# Reshaping a nanobody against a MafI family immunity protein

The target is a MafI family immunity protein from Actinomycetes, or possibly one domain of it. The site is a helical surface mixing hydrophobic and acidic side chains.

Target sequence: MEPDYFMWVAAELRELASRLRGRLSDSAERLVEEYVSVNELGLALESLVDALAEAEQPVSADERATMLALANPMGLQDEVTRALAFCPLP

Starting nanobody: QVQLQESGGGLVQAGGSLRLSCAASGTTVSSYYMGWYRQAPGKERELVAGILPSGFTIYADSVKSRFTISRDNAKNTVYLQMNSLKPEDTAVYYCAASRATIFVPDYWGQGTQVTVSS

One stretch of the site includes target Trp8, Ala11, Glu12 and Glu15, and another includes target Asp62, Ala65, Thr66, Ala69 and Leu70. Numbering is sequential along each chain, with no antibody scheme, and residues belong to the nanobody unless marked as the target's.

Each variant is built on and compared with the baseline, the best design so far. All structures and outcomes are computed predictions of the interface, not measurements.

## P53N/I58L

In CDR2, Pro53 rests against target Glu15 and Ile58 against target Trp8. Scored against the target, P53N/I58L shows a predicted loss in affinity.

No reliable binding pose emerges, so the starting design stays. Proline's rigidity or isoleucine's shape may matter, but the pair cannot show which.

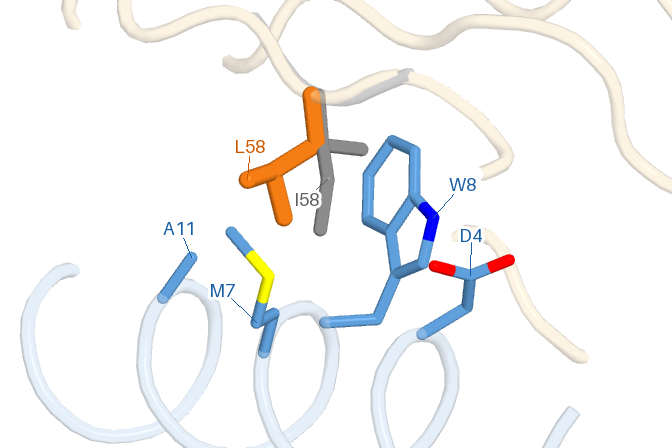
I58L beside target Asp4, Met7, Trp8 and Ala11, with the old side chain gray, the new one orange and target residues blue. The close-ups each come from a single predicted structure, whose polar contacts are dashed; the text goes by what most predictions agree on, which may be fewer bonds.

## Y59G

Tyr59 in CDR2 only grazes target Asp4. Predicted binding is enhanced by Y59G, which becomes the baseline.

Gly59 makes only marginal contact with target Trp8, so contacts do not explain the gain. Removing a bulky ring may let its neighbours settle better.

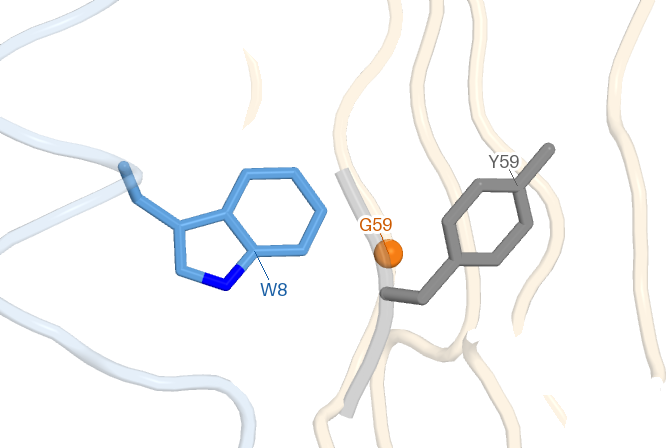
Y59G with target Trp8.

## L52F/T57A

Leu52 lies against target Ala11 and Glu15, while Thr57, also in CDR2, has no lasting contact. Where L52F/T57A is made, computed affinity climbs, and both replacements are kept.

Phe52 retains leucine's partners and adds target Glu12, which Phe103 stops touching. Ala57 stays out of contact. The broader ring probably covers the helix better, though its contribution is not isolated.

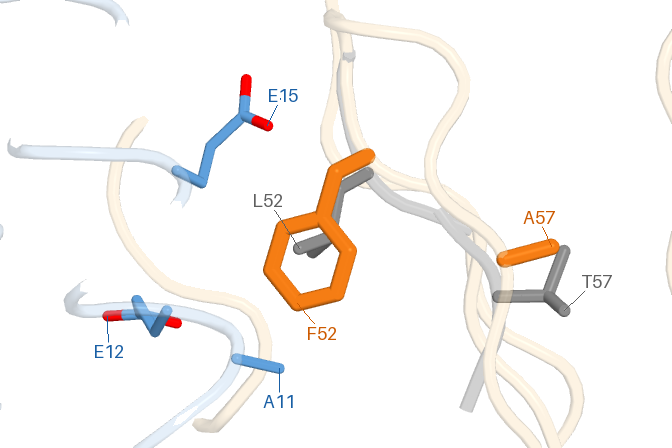
L52F/T57A with target Ala11, Glu12 and Glu15.

## F52Y/A100R

Phe52 covers target Ala11, Glu12 and Glu15. In CDR3, Ala100 touches target Ala65 and has a backbone hydrogen bond with target Thr66. The F52Y/A100R variant is predicted to bind far less strongly than the baseline.

Those contacts all survive, Arg100 adds a salt bridge to target Asp62, and Phe103 regains target Glu12. The contacts leave the loss unexplained, though burying polar groups may cost more than a salt bridge repays.

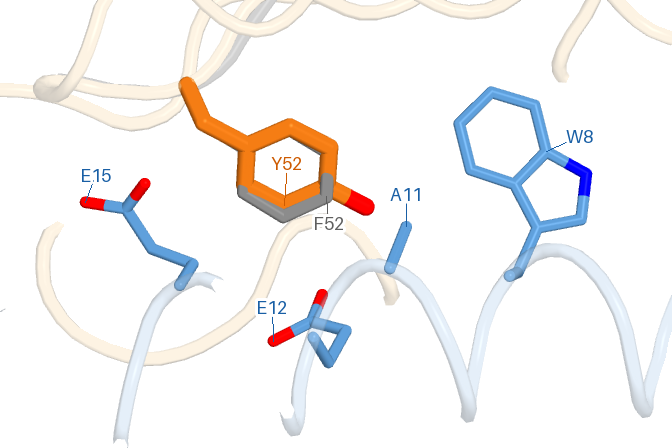
F52Y among target Trp8, Ala11, Glu12 and Glu15.

## F52Y/S54Y

Phe52 and Ser54 both meet target Glu15, the serine through side-chain and backbone hydrogen bonds. When F52Y/S54Y is introduced, the modelled complex is much weaker.

The nanobody cannot be placed with confidence. Tyrosine may be too large to stand in for serine, and F52Y is also suspect, having now appeared in two unfavourable pairs.

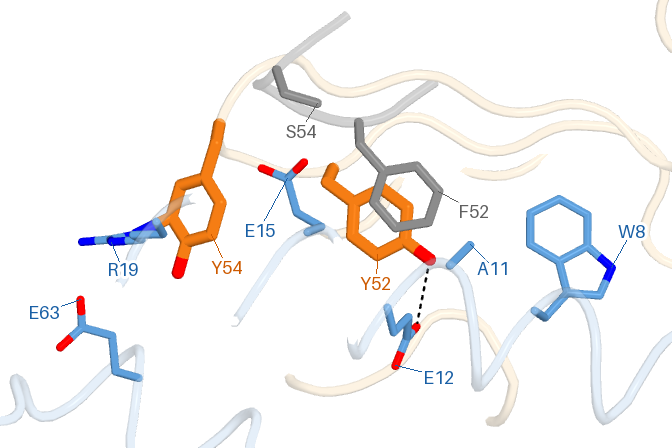
F52Y/S54Y with target Trp8, Ala11, Glu12, Glu15, Arg19 and Glu63.

## S54N/T101N

Ser54 hydrogen-bonds to target Glu15, while Thr101 in CDR3 hydrogen-bonds to target Glu12 and touches target Ala69. Variant S54N/T101N shows a large loss in predicted affinity.

Its pose is uncertain. Asparagine can also donate hydrogen bonds, but its different reach may fit one or both positions poorly.

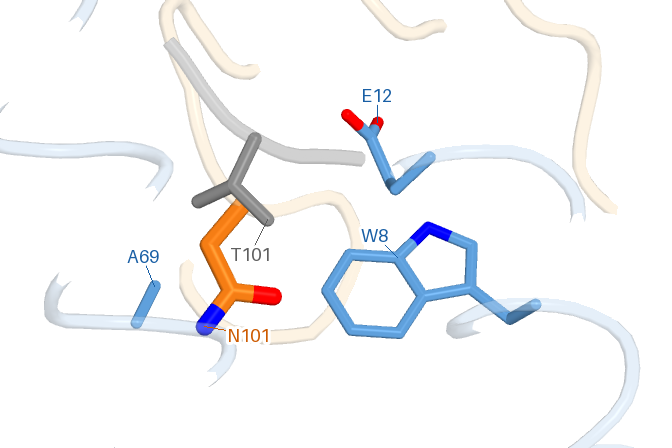
T101N near target Trp8, Glu12 and Ala69.

## G59V/T101V

Gly59 now brushes target Met7 and Trp8, and Thr101 still meets target Glu12 and Ala69. Modelled binding is enhanced by G59V/T101V, and both replacements join the baseline.

Val59 only skims target Met7. Val101 gives up the hydrogen bond but nestles among target Glu12, Thr66, Ala69 and Leu70, while Tyr33 gains hydrogen bonds to target Glu12 and Thr66. Target Glu15 gains Phe56 as a neighbour but loses Tyr33, Pro53 and its backbone bond with Ser54. Valine swaps threonine's hydroxyl for a methyl, which plausibly suits this partly hydrophobic patch, although either replacement could be responsible.

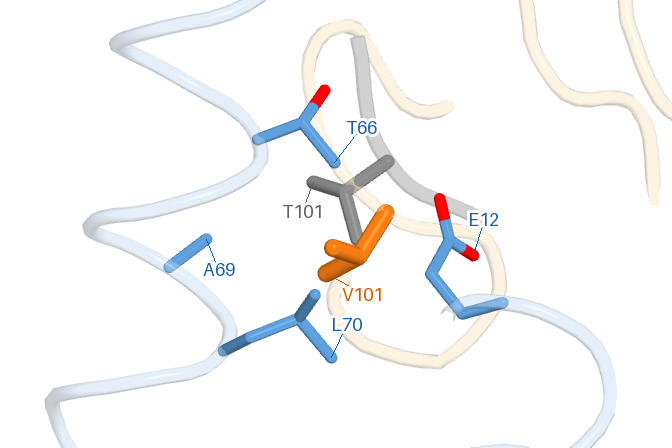
T101V with target Glu12, Thr66, Ala69 and Leu70.

## S54G/I102L

Ser54 still hydrogen-bonds to target Glu15. Ile102 in CDR3 leans on target Trp8 and has a backbone hydrogen bond with target Glu12. With S54G/I102L, predicted affinity falls steeply.

Leu102 keeps isoleucine's contacts, whereas Gly54 loses touch with the target. The missing hydroxyl is a likely cause, but leucine's different branching could also contribute.

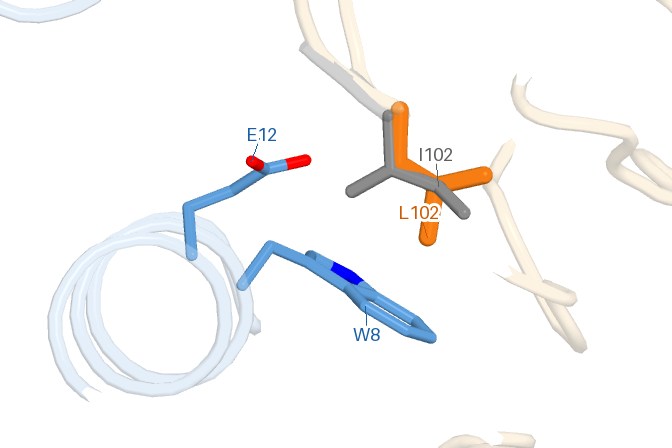
I102L beside target Trp8 and Glu12.

## G50N/F56N

In CDR2, Gly50 scarcely reaches target Trp8, and Phe56 lies against target Glu15. The G50N/F56N variant is expected to bind far less strongly than the baseline.

Asn50 presses on target Trp8, Asn56 only grazes target Glu15, and Val101 loses target Leu70. Crowding at 50, the loss of the ring at 56, or both may be responsible.

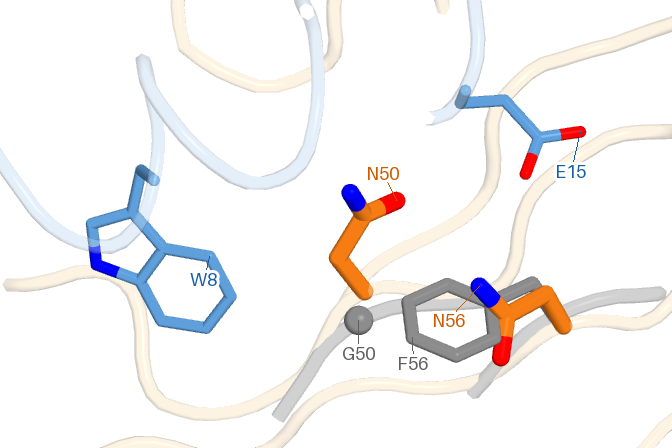
G50N/F56N with target Trp8 and Glu15.

## F52K/A100L

Phe52 spans target Ala11, Glu12 and Glu15, and Ala100 sits at target Ala65 and Thr66. When F52K/A100L is introduced, the predicted complex is far weaker.

No dependable pose is found. Lysine complements the glutamates in charge but may be a poor substitute for a flat ring, and leucine may overfill position 100.

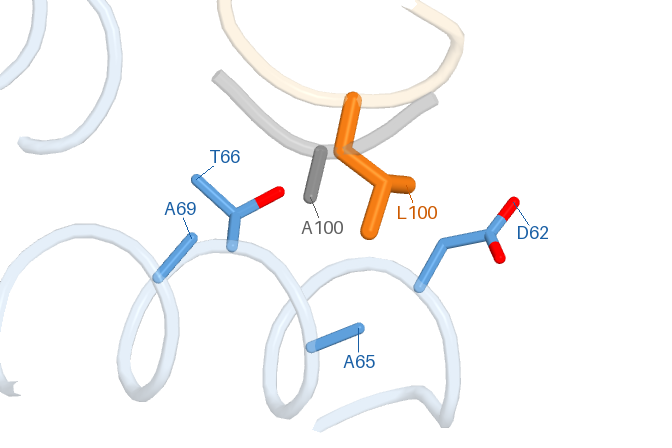
A100L near target Asp62, Ala65, Thr66 and Ala69.

## Y33A/A100R

Tyr33 in CDR1 rests on target Glu12 and hydrogen-bonds to it and to target Thr66. Ala100 contacts target Ala65 and Thr66. Scored against the target, Y33A/A100R gives a large computed loss in affinity.

Ala33 makes no stable contact. Arg100 touches target Ala65 but has neither the backbone bond nor a salt bridge. Phe56 shifts from target Glu15 to Ala11, and Ile102 gains packing against target Glu12. Every pair that enlarges Ala100 has fared badly, which suggests limited room there.

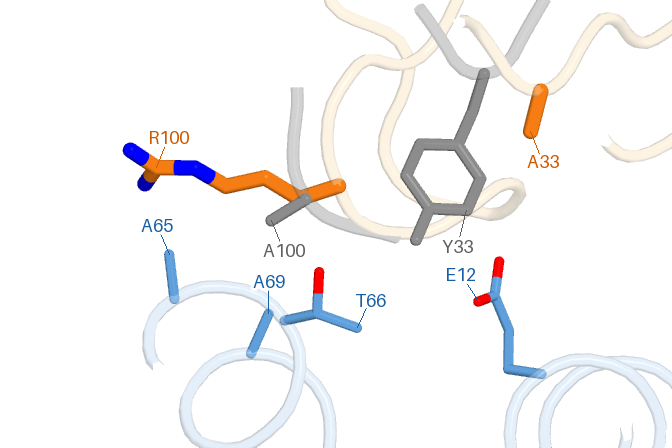
Y33A/A100R with target Glu12, Ala65, Thr66 and Ala69.

## I102V/F103S

Ile102 meets target Trp8 and Glu12, and its CDR3 neighbour Phe103 lies across target Trp8, Val9 and Leu70. Predicted binding is greatly diminished by I102V/F103S.

The variant has no convincing pose. Shrinking both side chains probably leaves too little hydrophobic surface to cover this patch.

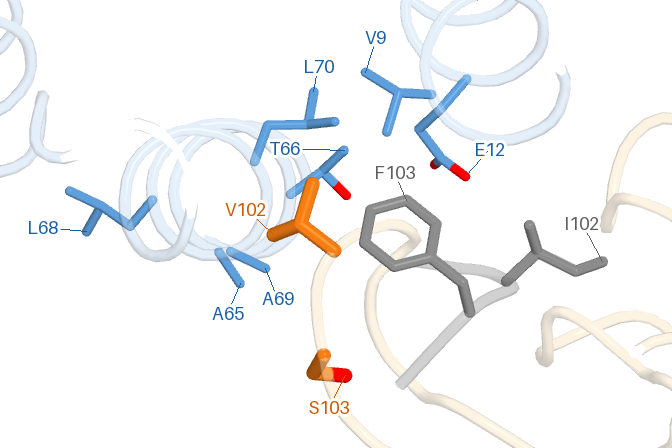
I102V/F103S overlaid on the baseline's pose, with target Val9, Glu12, Ala65, Thr66, Leu68, Ala69 and Leu70.

## Y33F/I102V

Tyr33 hydrogen-bonds to target Glu12 and Thr66, and Ile102 abuts target Trp8. Where Y33F/I102V is made, modelled affinity drops sharply.

Only a hydroxyl and a methyl group are removed, yet the pose becomes unreliable. I102V is shared with the previous variant, hinting that isoleucine's full length matters, though it is not tested alone.

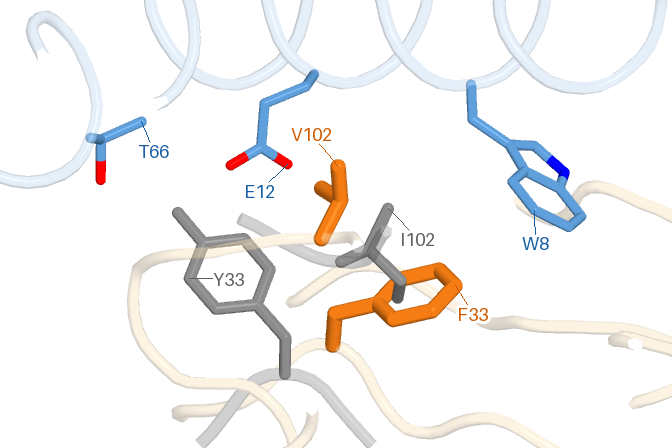
Y33F/I102V with target Trp8, Glu12 and Thr66.

## F56G/I102L

Phe56 covers target Glu15, while Ile102 contacts target Trp8 and Glu12. The F56G/I102L variant is predicted to bind much less strongly than the baseline.

Leu102 again preserves isoleucine's contacts, and Gly56 holds none. Losing the ring may remove useful packing and loosen CDR2, but a cost from leucine remains possible.

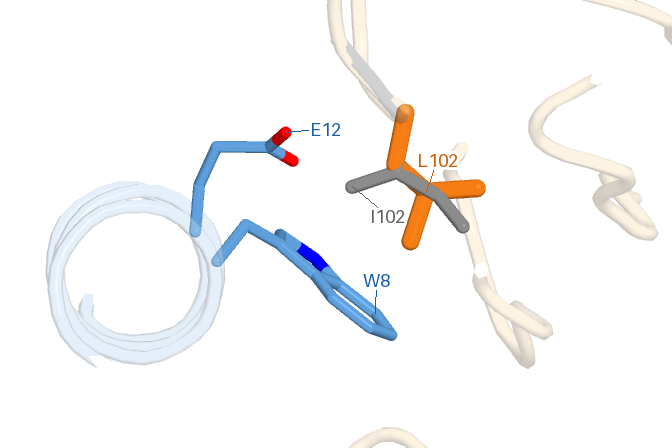
I102L with target Trp8 and Glu12.

## G50N

Gly50, with no side chain, makes only glancing contact with target Trp8. When G50N is introduced alone, the computed complex is much weaker.

Asn50 now sits against the tryptophan, but Tyr33 loses its bond to target Thr66, and Val101 loses target Thr66 and Leu70. The added side chain may act as a wedge, making a local contact at the expense of others farther away.

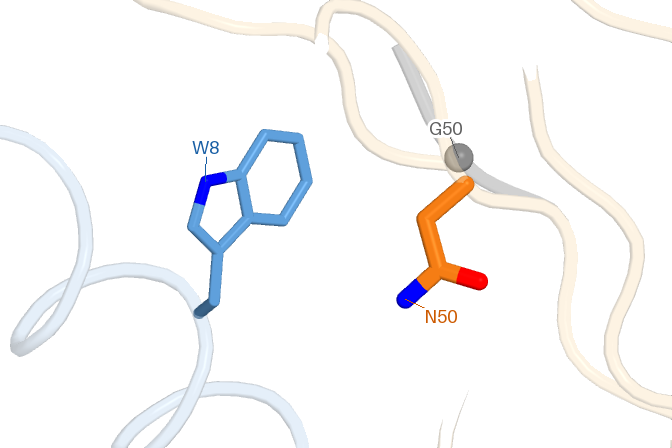
G50N beside target Trp8.

## F56R/I58W

Phe56 rests on target Glu15, and Ile58 on target Met7 and Trp8. Variant F56R/I58W shows a large predicted loss in affinity.

No trustworthy arrangement results. Arginine could in principle pair with the glutamate, but losing the ring at 56 or crowding target Trp8 with another tryptophan may outweigh that attraction.

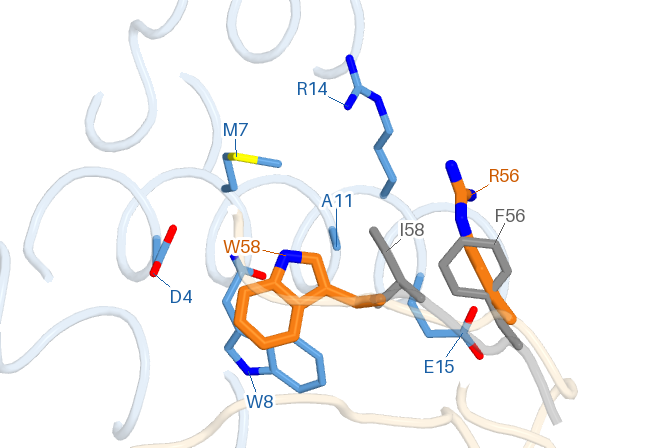
F56R/I58W with target Asp4, Met7, Trp8, Ala11, Arg14 and Glu15.

## Y33S/V101A

Tyr33 hydrogen-bonds to target Glu12 and Thr66, and Val101 touches both, along with target Ala69 and Leu70. Predicted binding is enhanced by Y33S/V101A, and both replacements are carried forward.

Ser33 has no persistent contact, Ala101 keeps only target Glu12, and Phe103 regains that same glutamate. The contacts alone do not explain the gain. Trimming both residues may give CDR3 room to seat Phe103 better.

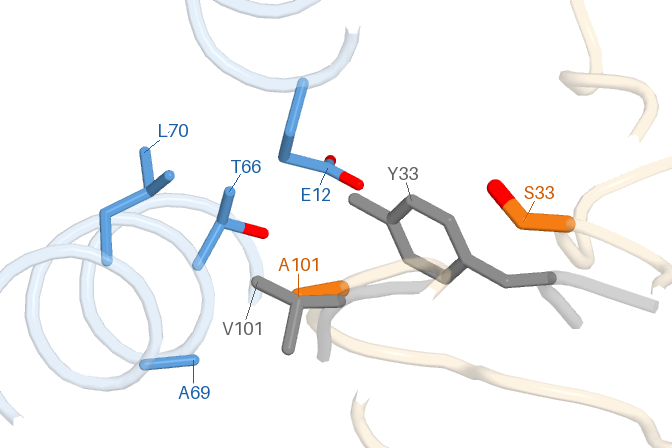
Y33S/V101A with target Glu12, Thr66, Ala69 and Leu70.

## G50F/I58S

Gly50 lightly touches target Trp8, and Ile58 lies against target Met7 and Trp8. Where G50F/I58S is made, expected affinity falls steeply.

Phe50 reaches target Trp8 and Ala11, but Ser58 is out of contact and Phe56 loses target Glu15. As with G50N, bulk at 50 may displace other contacts, and losing isoleucine's packing may add to the cost.

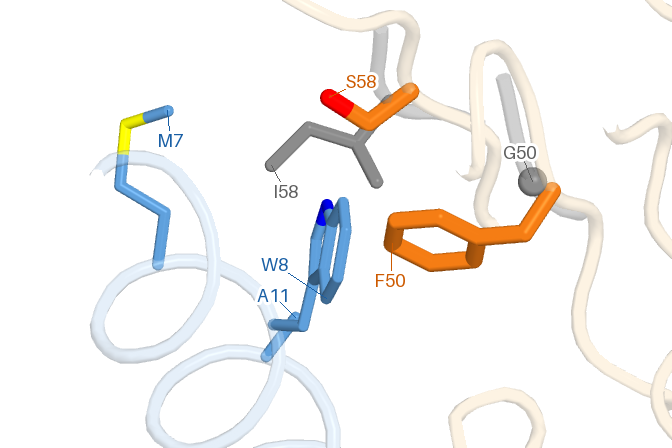
G50F/I58S with target Met7, Trp8 and Ala11.

## The resulting design

The best design is the baseline reached with Y33S/V101A. Relative to the start it carries Y33S/L52F/T57A/Y59V/T101A, and it is predicted to bind far better, with a confidently modelled interface.

Final sequence: QVQLQESGGGLVQAGGSLRLSCAASGTTVSSYSMGWYRQAPGKERELVAGIFPSGFAIVADSVKSRFTISRDNAKNTVYLQMNSLKPEDTAVYYCAASRAAIFVPDYWGQGTQVTVSS

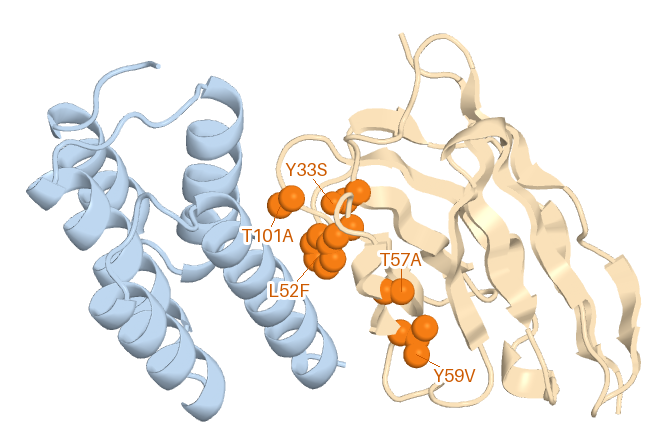
The whole final complex, with the target pale blue, the nanobody pale orange and side chains that differ from the start as orange spheres.

## What this target wants from a binder

The predictions favour hydrophobic cover for target Trp8, supplied by Leu47, Ile58, Ile102 and Phe103, with glycine at 50 leaving room. Along the same helix they favour phenylalanine at 52 and 56, and a small hydrogen-bond donor, Ser54, for target Glu15.

In CDR3 they favour small nonpolar residues at 100 and 101. Backbone hydrogen bonds link Ala100 to target Thr66 and Ile102 to target Glu12, while Arg99 forms a salt bridge with target Asp62. Position 59 does better without tyrosine, and 33 can be small when paired with Ala101.

The clearest thing to avoid is a bulkier residue at 50. On evidence from paired replacements only, the predictions also disfavour bulk at 100, tyrosine or lysine at 52, removal of the rings at 56 or 103, and even conservative changes at 54, 58 or 102. Although the site is acidic, no variant adding a positive charge improves predicted binding, which suggests that fit matters more here than extra charge or extra contacts.